A binder for this site on the archaeal molybdopterin synthase sulfur carrier subunit has to cover exposed nonpolar side chains on strands and loops while accommodating the charged and polar groups beside them. Shielding the former from water is generally favorable, whereas burying the latter without a partner is costly.

Target sequence: MGKVVLYGELARRAGTREINVNTTGRTVLEILFNIAEQYNIKDLLFAKGKVRPFYLILIDGKDFLTLGLLNKQIEEEKEIKVIPVFHGGKS

Starting nanobody (VHH): QVQLQESGGGLVQAGGSLRLSCAASGTISSIDIMGWYRQAPGKERELVAGILRNGETFYADSVKSRFTISRDNAKNTVYLQMNSLKPEDTAVYYCAAIVFLGGRKTYWGQGTQVTVSS

Modelled complex:
């Protein structure tokens, strides 16, 4: 069983940090769309049918959003980290 | 709007070390993520390491513990320290800068060749 790990405001709005999902044979985009509907975070994660730009989406350390991999099928059960990057963070 | 210049690639024996540099210029205050990607012949470009605006870092599993990404904000430069190099690390290494403003835009450097001989 794979999972989605939500960070920051996503986790607060969803009411959970971790969501168990089957990832094998599905795309990241499909998984995120389904959980966004189920956990009422669609407006935070999507705009005009696309994932908003200020996220880092990591699977095994790979940056799926930057590499254009959101529509690639995941071959195993994986952990998908969804990390907001905001101006208000420490640095 | 963002220009990236990589340097530091070359030929090195297995077990050796290299340090890559990427200097950013242009509208650099808009950069949200700096990172290193690599592409071996016949393979897809893959993430190696990244550093967020807030200083948090992340790594591909294949390079974890051997590679370190760091940033010098005064010079607008990110570095990739590559230790314990293996022939499998042979690739063209690309610096990338990701800007969120105006939609997500990725700027790529021209790449620097790293060749690890056995």
């Amino acid at each position: 069983m794979g999972k989605v790990v939500l960070y920051g405001e996503l986790a607060r709005r969803a009411g959970t940090r971790e969501i168990n999902v089957n990832t094998t044979g599905r795309t990241v985009l499909e998984i995120l769309f389904n959980i966004a509907e189920q956990y009422n975070i669609k407006d935070l994660l999507f705009a005009k049918g696309k994932v908003r730009p200020f996220y880092l989406i990591l699977i095994d350390g790979k940056d799926f959003l930057t590499l254009g991999l959101l529509n690639k099928q995941i071959e195993e059960e994986k952990e998908i980290k969804v990390i907001p990057v905001f101006h208000g963070g420490k640095s | 709007q963002v220009q990236l210049q990589e340097s530091g690639g070359g030929l090195v024996q297995a077990g050796g070390s290299l340090r890559l540099s990427c200097a950013a210029s242009g509208t650099i205050s808009s950069i949200d993520i700096m990172g290193w990607y690599r592409q071996a012949p016949g393979k897809e470009r893959e993430l190696v390491a990244g550093i967020l605006r807030n200083g948090e870092t992340f790594y591909a599993d294949s390079v974890k513990s051997r590679f370190t990404i760091s940033r010098d904000n005064a010079k607008n430069t990110v570095y990739l320290q590559m230790n314990s190099l293996k022939p499998e690390d042979t690739a063209v290494y690309y610096c990338a800068a990701i800007v969120f403003l105006g939609g997500r835009k990725t700027y790529w450097g021209q790449g620097t060749q790293v060749t690890v001989s056995s």

All structures and binding outcomes below are predictions, with no experimental measurements behind them. Residues are numbered sequentially along each chain, not by an antibody scheme. Each trial edited the best design so far, called the template.

In the starting model, binder Ile33 (CDR1) and Phe58 (CDR2) rested on target Leu56, and binder Leu52 (CDR2) met target Val85. In CDR3, Phe100 covered target Pro53, Phe54 and Val85. Nearby Arg104 formed a salt bridge with target Asp63, lay against Leu65, and hydrogen-bonded to Thr66 and the backbone of Pro53 and Tyr55. Framework Tyr37 and Glu44 paired with target Asp63 and Lys72, respectively.

## Trial 1: T106I

Given T106I, the variant was expected to fall short of the template in binding. Thr106 in CDR3 had touched target Thr66, and the variant could not be placed reliably. Isoleucine adds bulk and removes a hydroxyl, which may suit this polar neighbor poorly.

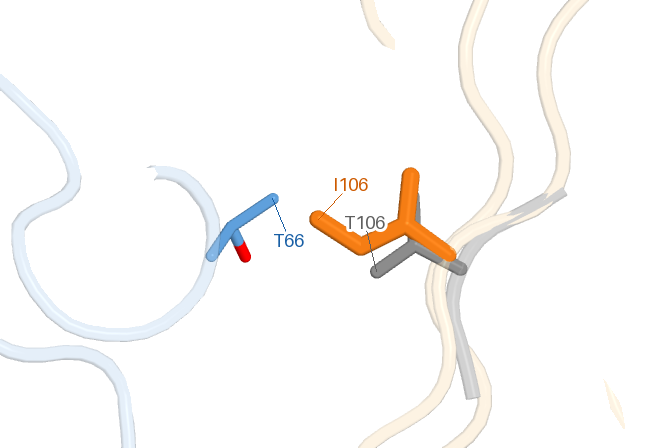
T106I beside target Thr66, overlaid on the earlier pose, with the old side chain gray, the new one orange and target residues blue. Here and below, any dashes link polar atoms that lie close in one sampled model; the description keeps to bonds found in a majority of the models.

## Trial 2: L52K+Y59F+T106S

L52K+Y59F+T106S was predicted to perform worse than the template. Binder Leu52 and Thr106 had contacted target Val85 and Thr66, while Tyr59 in CDR2 had no stable partner. No dependable pose emerged. A charge beside nonpolar Val85 was a plausible but unisolated cause.

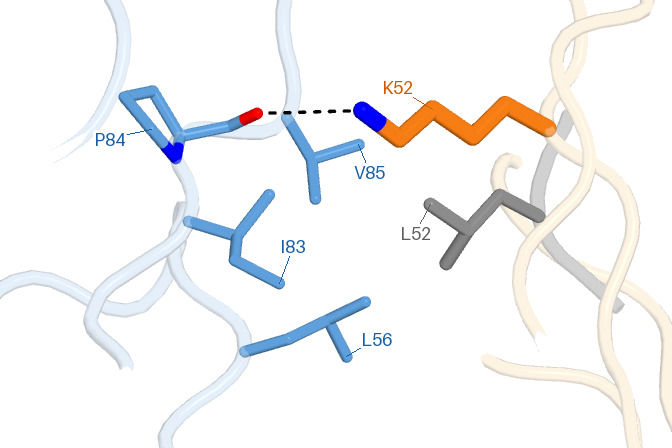
L52K with target Leu56, Ile83, Pro84 and Val85.

## Trial 3: D32R+N54S+G103A

D32R+N54S+G103A was computed to be unfavorable for binding. The original residues, one in each CDR, only grazed target His87, Gly89 and Pro53, respectively. These marginal contacts did not explain the result, and the variant's placement was uncertain.

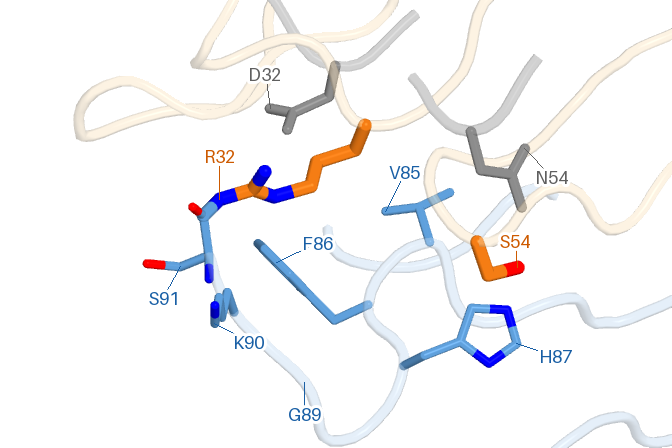
D32R+N54S near target Phe86, His87 and Gly89.

## Trial 4: N54D+V99E+F100Y

In a word, the prediction for N54D+V99E+F100Y was worse. Binder Asn54 had been peripheral and Val99 had no steady contact, but Phe100 occupied the target's nonpolar patch around Phe54. The model settled on no clear pose, perhaps because of the added hydroxyl or the new negative charges.

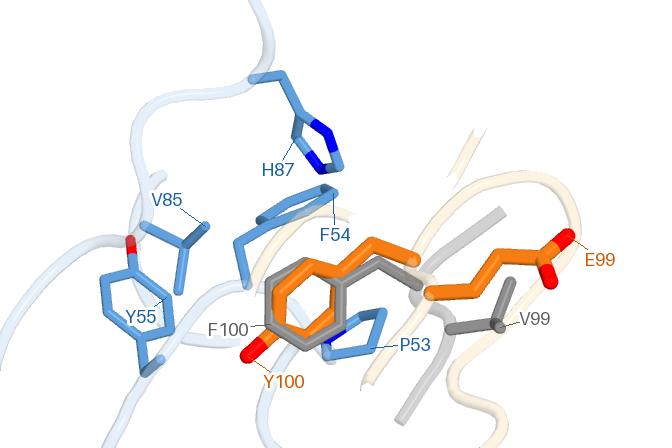
V99E+F100Y with target Pro53, Phe54 and Val85.

## Trial 5: I98T+F100V+R104Y

For I98T+F100V+R104Y, predicted binding was down. Binder Ile98 had brushed target Asp63 and Thr66, whereas Phe100 and Arg104 were extensively engaged. Valine has less reach than phenylalanine and tyrosine cannot form arginine's salt bridge, but without a reliable pose these explanations remained inferences.

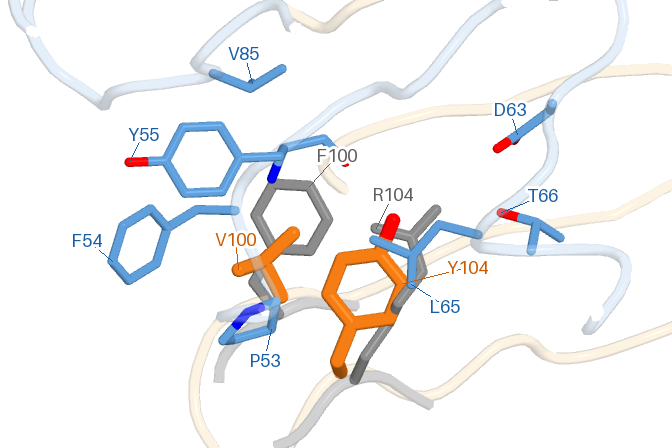
F100V+R104Y overlaid on the earlier pose, with target Pro53, Phe54, Asp63 and Thr66.

## Trial 6: D32H

With the template as the baseline, D32H lowered predicted affinity. Asp32 in CDR1 had scarcely reached target His87, yet the variant had no well-defined pose. The contacts did not account for this sensitivity.

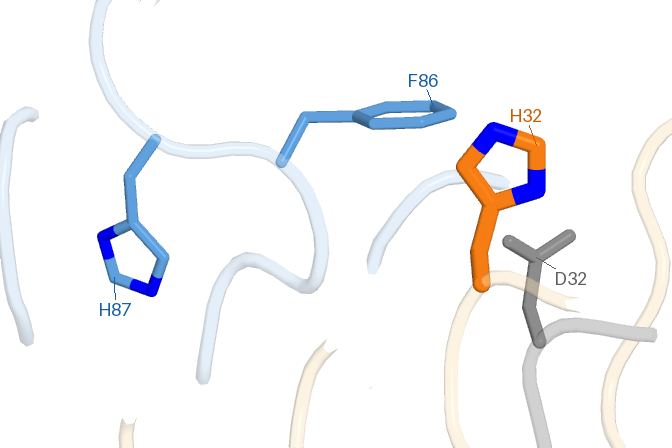
D32H beside target Phe86 and His87.

## Trial 7: G103A+R104P

Given G103A+R104P, binding was expected to fall below the template's. Binder Gly103 had only skimmed target Pro53, while Arg104 supplied a polar network. Proline cannot donate those hydrogen bonds, and both edits restrict the CDR3 backbone, possibly explaining why no convincing pose was found.

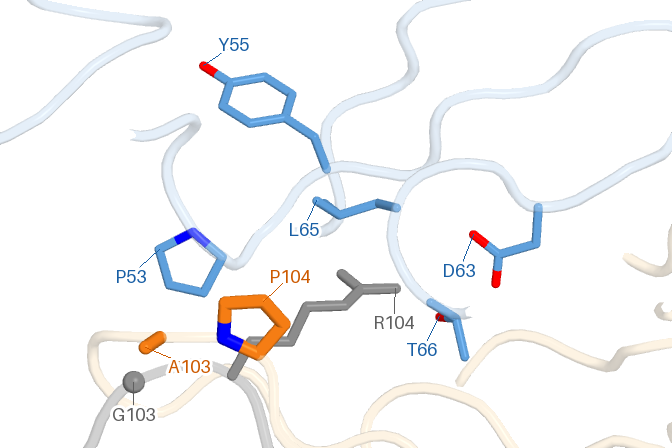
G103A+R104P overlaid on the earlier pose, with target Pro53, Tyr55, Asp63 and Thr66.

## Trial 8: N54D+E56W

N54D+E56W was predicted to perform better than the template and replaced it. In CDR2, Glu56 had lacked a steady partner, whereas Trp56 lay against target Ile83. Binder residue 54 stayed marginal, grazing target Gly88 instead of Gly89, and framework Arg45 gained contact with target Leu67. Covering nonpolar Ile83 with an indole probably helped, although the edits were not separated.

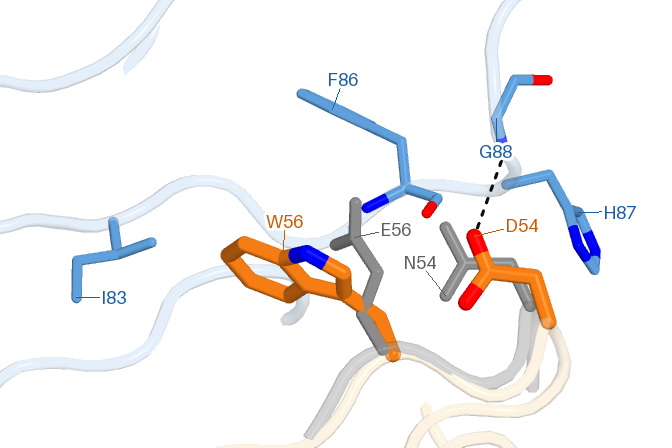
N54D+E56W with target Ile83, His87 and Gly88, the old binder overlaid on the new pose.

## Trial 9: L52I+D54E

L52I+D54E was favorable for modelled binding and was carried forward. Binder Ile52 kept leucine's contact with target Val85, while Glu54 rested against target His87, where aspartate had only brushed Gly88. Glutamate's extra methylene may have supplied the reach, but either edit could have contributed.

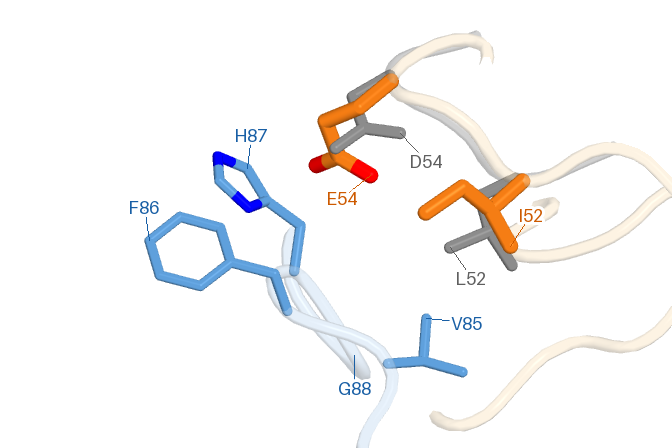
L52I+D54E with target Val85, Phe86, His87 and Gly88.

## Trial 10: I33W

The prediction for I33W was, in short, far better, and this variant became the template. Ile33 in CDR1 had by then been touching target Val85; Trp33 spanned both Leu56 and Val85, suggesting that a broad ring covered this nonpolar surface more fully.

The pose also shifted. Binder Glu44 met target Lys62, and binder Leu47 left target Asp63 to contact Leu56 and form a backbone-to-backbone hydrogen bond with Gly61. Binder Tyr37 lost contact with target Leu67. The gain belonged to one edit but may have arisen partly through this repositioning.

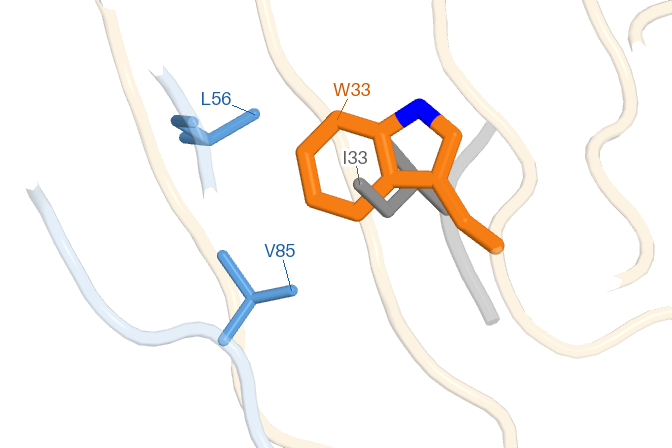
I33W with target Leu56 and Val85.

## Trial 11: I52K+R53Y+R104N

For I52K+R53Y+R104N, predicted binding was sharply down. Binder Ile52 had touched target Val85, Phe86 and His87; Lys52 kept only Val85. Binder Tyr53 reached target His87, whereas Arg53 had no steady partner. Asn104 still touched target Pro53 but lost arginine's hydrogen bonds and its contact with Leu65, probably being too short.

Elsewhere, binder Leu47 moved from target Leu56 to Leu58 and binder Phe58 gained target Lys81 and Ile83, while binder Arg45 and Trp56 lost target Leu67 and Leu56, respectively. The new contacts apparently did not compensate.

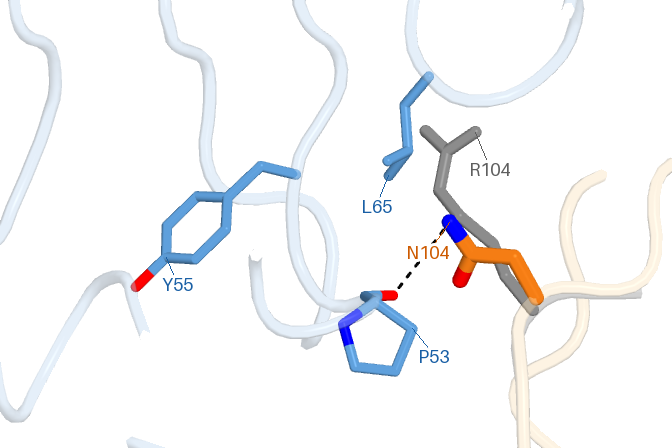
R104N with target Pro53, Tyr55 and Leu65, the old binder overlaid on the new pose.

## Trial 12: I52F+E54D+F100Y

Relative to the template, I52F+E54D+F100Y greatly lowered computed affinity. Binder Ile52 and Phe100 had shared target Val85 and His87, and binder Glu54 had reached His87 and Lys90. No trustworthy pose remained. Crowding at position 52, lost reach at 54 or the hydroxyl at 100 could each have contributed.

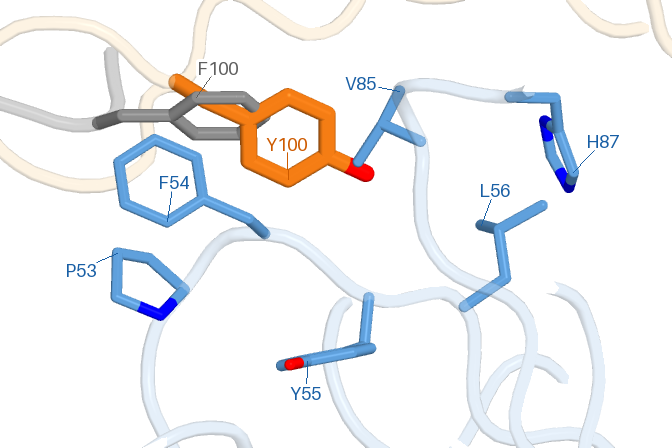
F100Y with target Pro53, Phe54, Val85 and His87.

## Trial 13: F100Y+R104Q

Given F100Y+R104Q, the variant was expected to bind far more weakly than the template. Its placement was unresolved. Both original CDR3 residues had contacted target Pro53. Tyrosine adds polarity to the ring, and the shorter, neutral glutamine may have been unable to bridge the target backbone and Thr66.

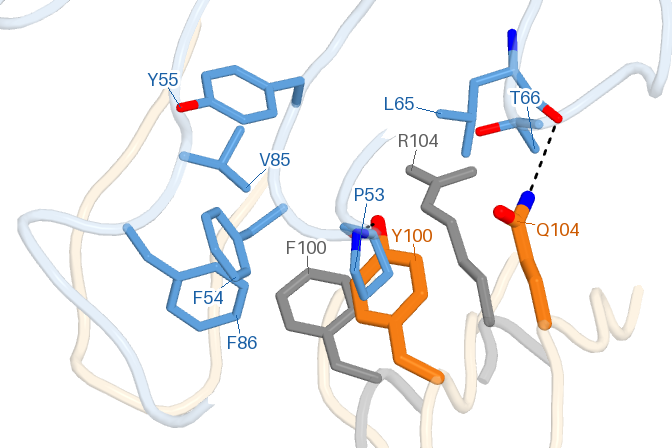
F100Y+R104Q with target Pro53, Phe54, Leu65 and Thr66.

## Trial 14: E54N+R104Y

E54N+R104Y was predicted to perform far worse than the template, with no reliable pose. The edits removed an acid beside target His87 and Lys90 and replaced binder Arg104's flexible hydrogen-bond donor with a rigid ring. Binder Phe100 was unchanged, so retaining it was not sufficient.

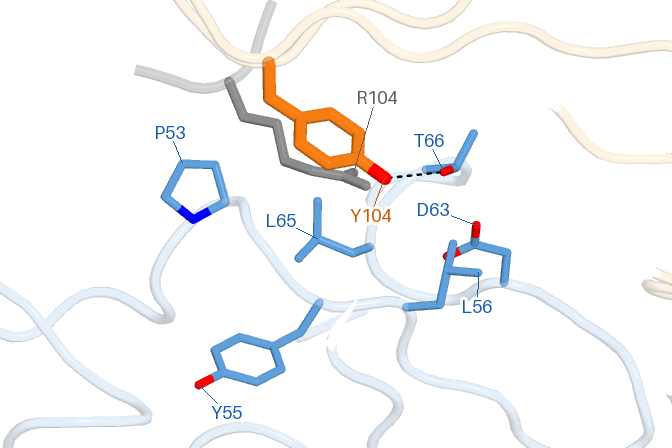
R104Y with target Pro53, Tyr55, Asp63 and Thr66.

## Trial 15: R53K+F100L

R53K+F100L was strongly unfavorable for predicted binding. Binder residue 53 had no steady contact before or after. Leu100 kept target Phe54 and Val85 and gained Phe86, but lost Pro53 and His87. Binder Leu47, Phe58 and Arg45 changed contacts as in trial 11, and Tyr37 no longer packed against target Asp63. Loss of the aromatic face was the likelier cause, though not isolated.

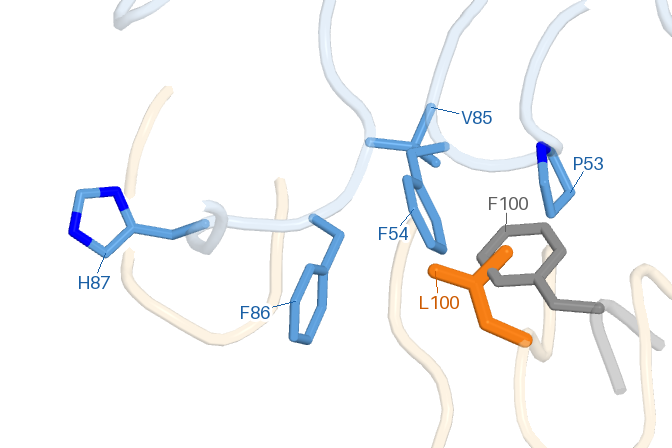
F100L with target Pro53, Phe54, Val85, Phe86 and His87.

## Trial 16: F100W+L101R+K105P

With the template as the baseline, F100W+L101R+K105P raised predicted affinity and was kept. In CDR3, Trp100 retained target Pro53, Phe54, Val85 and His87, while positions 101 and 105 remained without stable partners. Binder Trp56 lost target Leu56, and Arg104 lost its hydrogen bond to the target's Tyr55 backbone. The contacts alone did not explain the gain; a larger ring or a proline-stiffened loop might have helped.

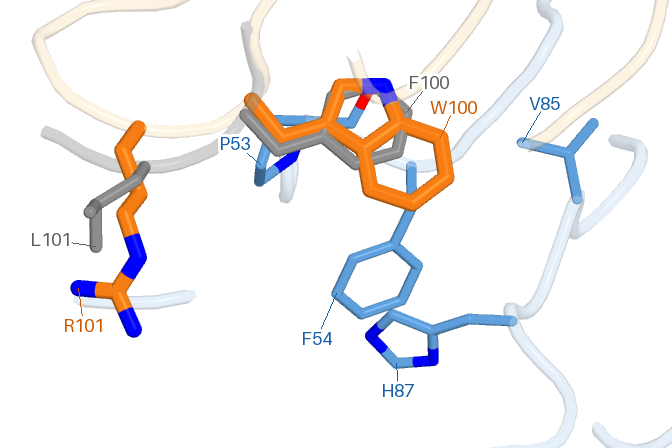
F100W+L101R with target Pro53, Phe54, Val85 and His87.

## Final design and target preferences

The trial 16 variant was best overall and was predicted to bind far better than the start. It carried I33W+L52I+N54E+E56W+F100W+L101R+K105P.

Final sequence: QVQLQESGGGLVQAGGSLRLSCAASGTISSIDWMGWYRQAPGKERELVAGIIREGWTFYADSVKSRFTISRDNAKNTVYLQMNSLKPEDTAVYYCAAIVWRGGRPTYWGQGTQVTVSS

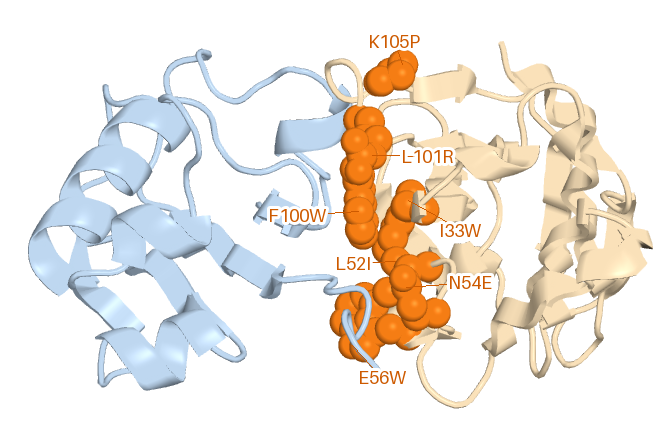
The final complex, with the target pale blue, the binder pale orange and side chains that differ from the start as orange spheres.

The predictions favored broad aromatic coverage of target Leu56, Leu58, Ile83 and Val85 by binder Trp33, Trp56 and Phe58, with the clearest evidence for Trp33. They also favored designs with tryptophan or phenylalanine at binder position 100 over target Pro53 and Phe54, an aliphatic residue at 52 against Val85, and glutamate at 54 beside His87. Polar contacts came from binder Arg104, bonded to target Thr66 and the Pro53 backbone, and from framework Tyr37, Glu44 and Leu47, paired with target Asp63, Lys62 and Gly61.

The predictions disfavored D32H and T106I individually. Designs that replaced binder Arg104, placed lysine or phenylalanine at 52, or placed tyrosine, valine or leucine at 100 also fared worse, although those edits always came with others.